# Designing a nanobody against a HicB-like antitoxin

The starting design is a 115-residue nanobody set against a HicB-like antitoxin domain-containing protein from Ferroplasma sp. Type II.

Target sequence: MRFTVVLEKDEDNIYVATVPALPGCISDGRTVEEAMSNIKEAIQGYIDDMKSDGEPIPHDIDIIGNVELNA

Starting design: QVQLQESGGGLVQAGGSLRLSCAVSGITISEAEMYWYRQAPGKQRELVAIITPHGHRWYADSAKGRFTISRDNTKNTVYLQMDNLKPEDTAVYYCNALVKGTHYWGQGTQVTVSS

Predicted structure:
């Protein structure tokens, strides 16, 4: 089972991790490694809670794309 | 041992406010993902709010604009400020910590909102 994670660095140089397919699945870390480790634990907890409630597990997003503009 | 104890629940009129507290021992809350859940009679438990180890926050749609999660790391305590309360907010509210893949639960505090 795979979920796409989005990492964004905030104004305090902390990485915020979110999961587009799982609303409310969020964590953070001082490094990419820490944020990825923390979001993995958050994903597992999120999925376990959905299973215990009998909810269907969402599919991950299909495609991530990047568009570059001249600004 | 990890222990979470909620307080601050009670009976309040619609439109009123309450502040819930979750006193935590056995872990440092700034190193944990902290949650508020609620469960109304006859309904599934639902996630209400999250505060991350570094202080980022998330809210369910039902709570946005009315509820605020916060923490005081010196008191090792997490808060849920609930404003403009509605009868549908009536539930048992639970504090939860995720530490190294394990969820630790409080006993819950009853919030009852009357019209």
């Amino acid at each position: 089972m795979r979920f796409t994670v989005v990492l964004e660095k905030d104004e305090d140089n902390i990485y915020v991790a979110t999961v587009p397919a799982l609303p409310g699945c969020i964590s953070d870390g001082r490094t990419v490694e820490e944020a990825m480790s923390n979001i993995k634990e958050a994903i597992q907890g999120y999925i376990d809670d959905m299973k215990s409630d009998g909810e269907p597990i969402p599919h991950d997003i299909d495609i991530i794309g990047n568009v570059e503009l001249n600004a | 041992q990890v222990q979470l104890q909620e307080s601050g629940g009670g009976l309040v009129q619609a439109g009123g406010s309450l502040r819930l507290s979750c006193a935590v021992s056995g872990i440092t809350i700034s190193e944990a993902e902290m949650y508020w859940y609620r469960q109304a009679p006859g309904k599934q438990r639902e996630l209400v709010a999250i505060i991350t180890p570094h202080g980022h926050r998330w809210y369910a749609d039902s709570a946005k604009g009315r509820f605020t999660i916060s923490r005081d790391n010196t008191k090792n305590t997490v808060y849920l400020q609930m404003d403009n309360l509605k009868p549908e907010d009536t539930a048992v509210y639970y504090c939860n910590a995720l530490v190294k893949g394990t969820h630790y639960w409080g006993q819950g505090t009853q919030v009852t909102v009357s019209s």

Nothing here is measured in a lab: every structure and outcome is a computed prediction. Numbering runs sequentially along each chain rather than following an antibody scheme.

The binder's CDR2 lies along the target's I26–G29 strand, with E33 of CDR1 bonding to target S27 alongside. CDR3 meets a target helix at E41, A42 and G45, and framework R45 forms a salt bridge with target D49. Every change below is in the binder, and each design is compared with the parent, the best design so far.

## Design 1

Problem: What do P53→I in CDR2 and L98→I in CDR3 do?

Solution: The design comes out behind in the prediction. In the parent, P53 grazes target S27, D28 and N38, while L98 rests on target A42. The variant has no reliable pose, so neither isoleucine's contacts can be read.

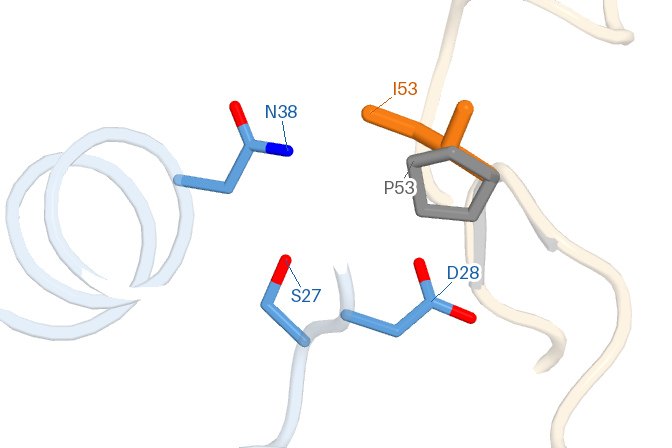
P53→I is shown near target S27, D28 and N38, with the old side chain gray, the new one orange and target residues blue. Each close-up shows one of several predicted models, with close polar atoms joined by dashes; only those that persist from model to model count as bonds in the text.

## Design 2

Problem: How does CDR2 respond to I50→M, H54→L and G55→L?

Solution: The prediction is about level. M50 keeps target I26 but loses G24. L54 covers target I14 and D28–R30 as histidine does, but cannot hydrogen-bond to E34. L55, like glycine, only brushes target D28. Keeping the packing at 54 may be what matters.

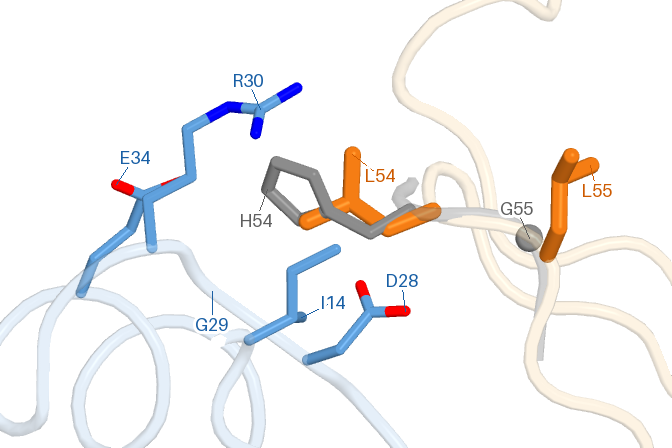
H54→L and G55→L are shown with target I14, D28, G29, R30 and E34.

## Design 3

Problem: What follows from Y35→D in CDR1 with I50→L and T52→Y in CDR2?

Solution: This design falls far behind in the prediction, and its placement is uncertain. The parent's T52 sits against target I26–D28 and bonds to D28, I50 packs on target G24 and I26, and Y35 skims target A42. Tyrosine may be too bulky at 52, but no change is isolated.

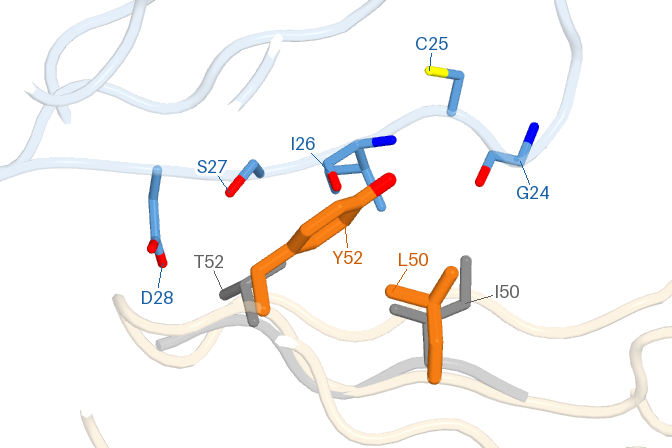
T52→Y and I50→L are laid onto the parent's pose beside target G24–D28.

## Design 4

Problem: What happens with I50→Q in CDR2 and H103→Q in CDR3?

Solution: The pair is expected to help, and this design becomes the parent. Q50 gives up packing on target G24, keeps I26 and adds a hydrogen bond to the I26 backbone. Binder W58 now packs on I26 too. Q103 only grazes target G45, where histidine packs, and D49. An amide satisfying exposed backbone is a plausible gain, though the changes share the credit.

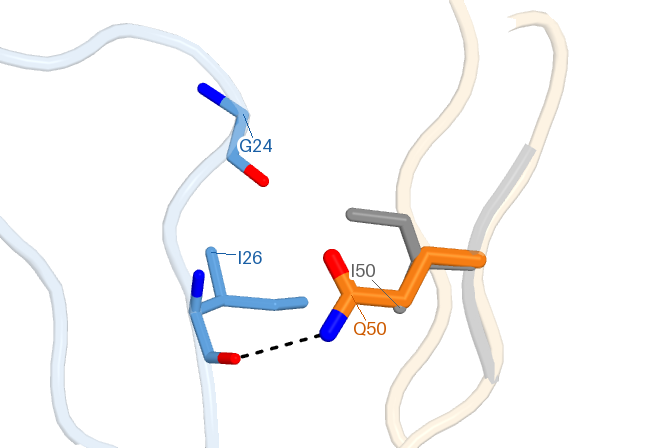
I50→Q is shown with target G24 and I26.

## Design 5

Problem: How do P53→K, H54→Y and R57→T in CDR2 fare?

Solution: They come out ahead in the prediction, giving a new parent. Where proline makes only light contact, K53 forms a salt bridge with target E34. Y54 retains histidine's contacts and also packs on E34. Position 57 stays marginal to target I26. A positive charge and a longer ring both plausibly suit this acidic patch, but their effects are not separated.

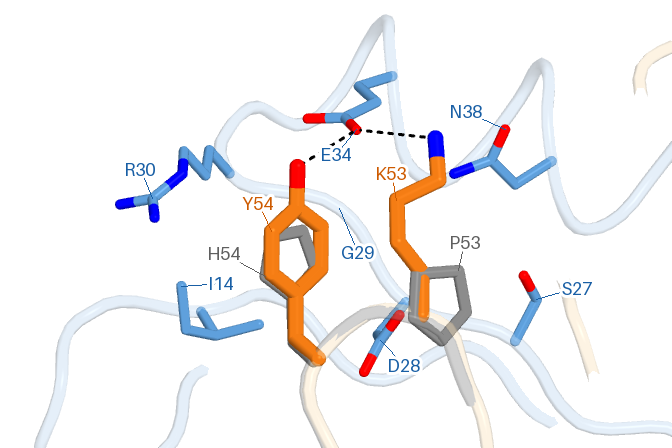
H54→Y and P53→K are shown with target I14, S27–R30, E34 and N38.

## Design 6

Problem: What does Y54→T do alone?

Solution: It is expected to hurt badly. Threonine still touches target I14 and bonds to D28, but no longer reaches G29, R30 or E34. Binder K53 trades its salt bridge for a bond to target N38, and binder H56 and W58 lose some packing. A large side chain at 54 appears to brace the whole loop.

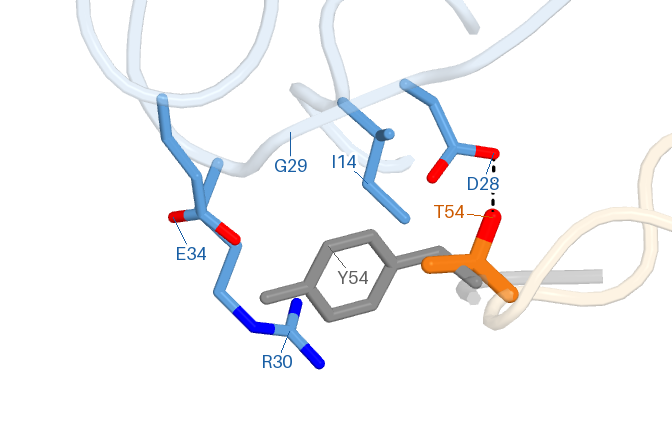
Y54→T is shown with target I14, D28, G29, R30 and E34.

## Design 7

Problem: What is the effect of E33→V in CDR1?

Solution: The prediction hardly moves. Glutamate bonds to and packs on target S27, but puts a negative charge near target D28. Valine removes that charge and almost all the contact, so relief and loss may cancel. Binder Q50 shifts its backbone bond from target I26 to G24.

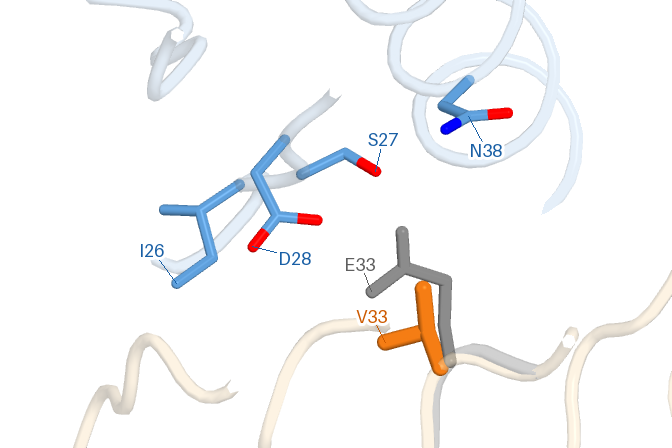
E33→V is shown with target I26, S27, D28 and N38.

## Design 8

Problem: What comes of Y54→P in CDR2 with K100→R in CDR3?

Solution: The prediction puts this design far behind, with no dependable pose. The parent's K100 merely brushes target E41, whereas Y54 spans target I14, D28–R30 and E34. Proline lacks both tyrosine's reach and a backbone NH, making it the likelier cause.

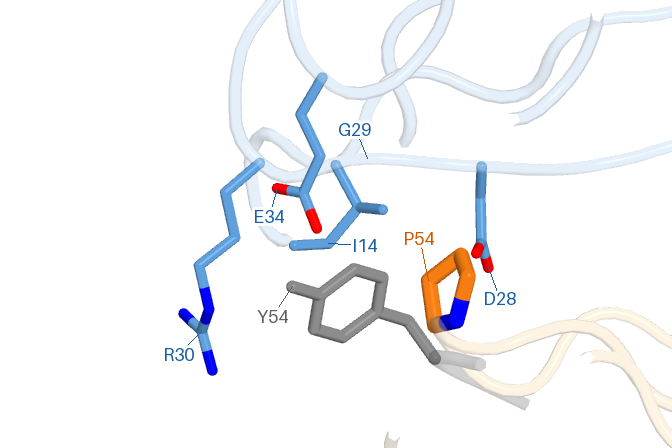
Y54→P is laid onto the parent's pose near target I14, D28–R30 and E34.

## Design 9

Problem: How does Y35→N in CDR1 compare with the parent?

Solution: The change is expected to hurt. Tyrosine only skims target A42, and asparagine makes no lasting target contact. Binder W58 also loses its packing on target I26, although E33 is no longer close to target D28. The ring may support neighbouring binder residues; its direct contact explains little.

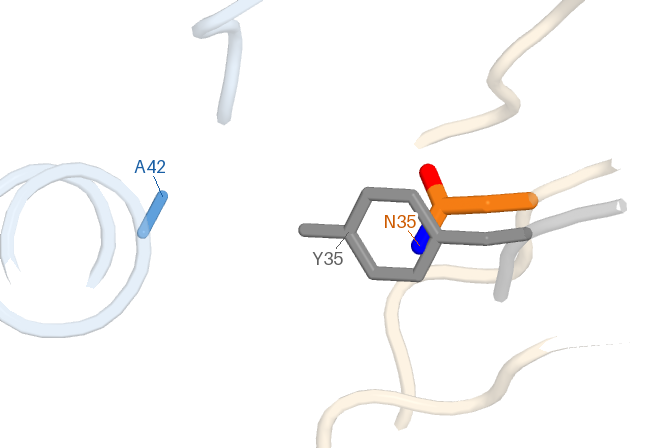
Y35→N is shown with target A42.

## Design 10

Problem: What do Q50→H and W58→S in CDR2 do alongside K100→H in CDR3?

Solution: Together they come out behind in the prediction. H50 packs on target I26 without glutamine's backbone bond. S58 bonds to the target's G24 backbone but loses tryptophan's packing on G24 and I26. H100 stays marginal to target E41, and binder K53 moves from target E34 to N38. Any of these losses could contribute.

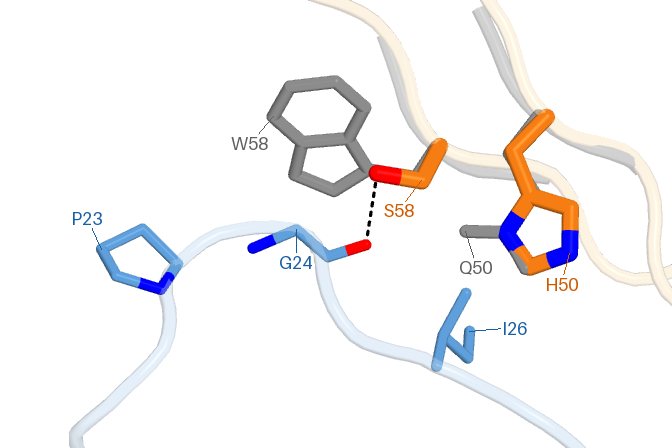
W58→S and Q50→H are shown with target P23, G24 and I26.

## Design 11

Problem: What happens with T52→N in CDR2?

Solution: This single change is expected to hurt severely, and no convincing pose emerges. Threonine's compact, branched side chain packs along target I26–D28 while bonding to D28. Asparagine is also polar, so the site seems to demand a particular shape as well as polarity.

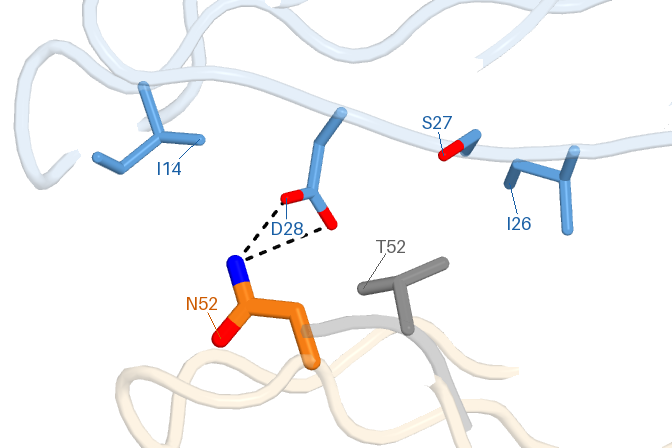
T52→N is shown with target I14, I26, S27 and D28.

## Design 12

Problem: What is the effect of E33→Q in CDR1?

Solution: The design comes out ahead in the prediction and becomes the parent. Glutamine keeps glutamate's bond and packing with target S27, drops the charge near D28, and adds a bond to the I26 backbone. Binder Q50 switches to the target's G24 backbone. Comparison with valine suggests that removing the charge pays when the polar contacts survive.

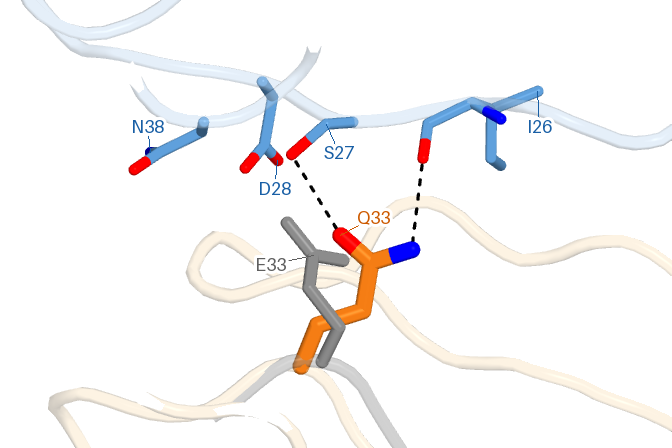
E33→Q is shown with target I26, S27, D28 and N38.

## Design 13

Problem: How do S30→T and E31→D in CDR1 fare?

Solution: The prediction is essentially unchanged. Neither position has a persistent target contact before or after, and both changes preserve the side chain's general chemistry.

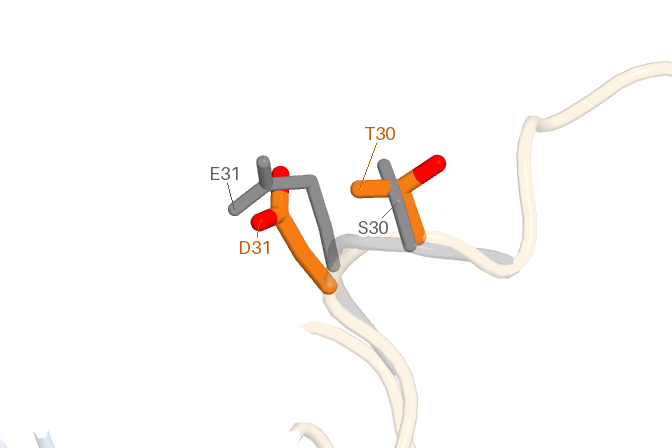
S30→T and E31→D are shown, with no target residue close enough to draw.

## Design 14

Problem: What does S30→T do by itself?

Solution: It ties with the parent in the prediction. Like serine, threonine makes no steady contact with the target, so its extra methyl group apparently has nothing to gain.

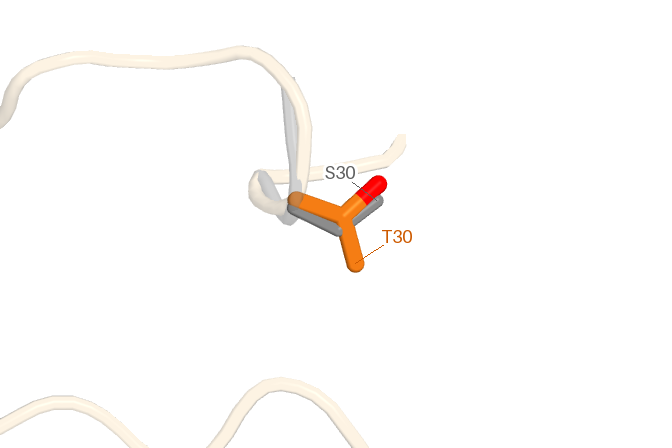
S30→T is shown, with no target residue near enough to draw.

## Design 15

Problem: What follows from E31→D in CDR1 with K100→D in CDR3?

Solution: The pair is expected to make little difference. Position 31 stays off the interface. At 100, a lysine that grazes target E41 becomes an aspartate with like charge close to it. That might be expected to repel, but an exposed edge may tolerate the mismatch.

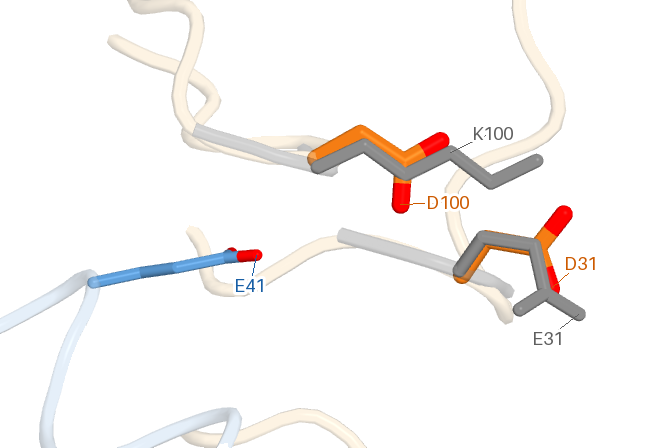
K100→D and E31→D are shown with target E41.

## Design 16

Problem: How does CDR3 respond to L98→V and G101→N?

Solution: These changes are expected to hurt. V98 packs on target E41 as leucine does, while N101 keeps glycine's backbone bond to E41 and adds packing. The contacts do not explain the decline.

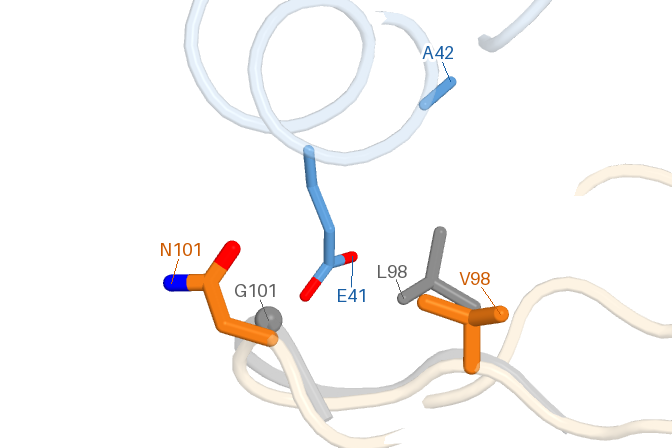
L98→V and G101→N are shown with target E41 and A42.

## Design 17

Problem: What comes of T52→P and Y54→H in CDR2?

Solution: The design lands far behind in the prediction. P52 still packs on target I26–D28 but cannot make threonine's bond to D28. H54 keeps tyrosine's contacts. Binder K53 leaves target E34 for N38, and binder H56 loses packing on D28. Since earlier parents carry H54, proline is the stronger suspect.

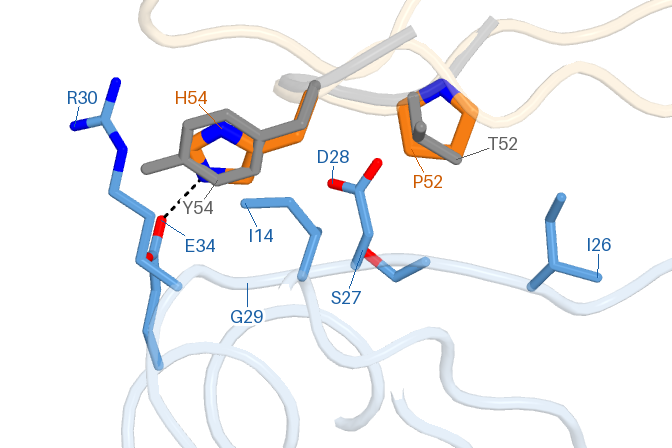
Y54→H and T52→P are shown with target I14, I26–R30 and E34.

## What this target wants

The best overall is design 12, which comes out far ahead of the start and has a confidently predicted interface. It carries E33→Q, I50→Q, P53→K, H54→Y, R57→T and H103→Q.

Final design: QVQLQESGGGLVQAGGSLRLSCAVSGITISEAQMYWYRQAPGKQRELVAQITKYGHTWYADSAKGRFTISRDNTKNTVYLQMDNLKPEDTAVYYCNALVKGTQYWGQGTQVTVSS

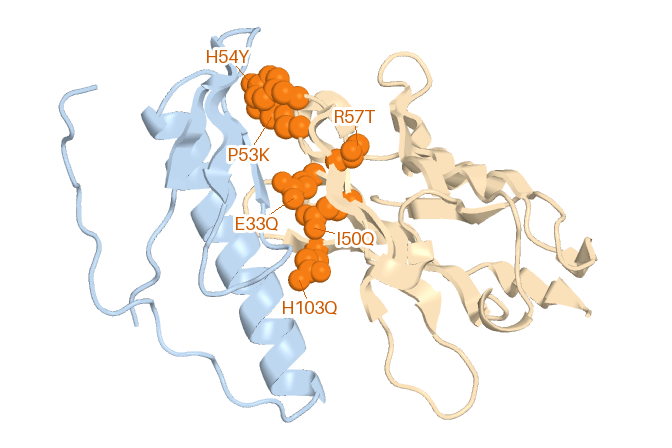
The final complex shows the target in pale blue, the binder in pale orange and the side chains that differ from the start as orange spheres.

The predictions favor a CDR2 fitted closely to the target's I26–G29 strand. Binder T52 supplies a compact hydrogen-bonding side chain at target D28, and every design replacing it falls far behind. Position 54 suits a large residue covering target I14 and D28–R30, with tyrosine also engaging E34 beside the positive K53. Binder H56, never varied, bonds to target D10 and D28.

Neutral amides are favored at binder 33 and 50, where they bond to the target's I26 and G24 backbone, with W58 packing alongside. On the target's helical side, binder L98 and G101 hold E41, while framework Y37 and Q44 bond to target D49 and D53.

The predictions argue against a negative charge at 33, a short residue or proline at 54, replacing T52 or Y35, and making L98→V and G101→N together. Binder positions 30, 31 and 100 appear tolerant, but offer no predicted gain from the changes tried.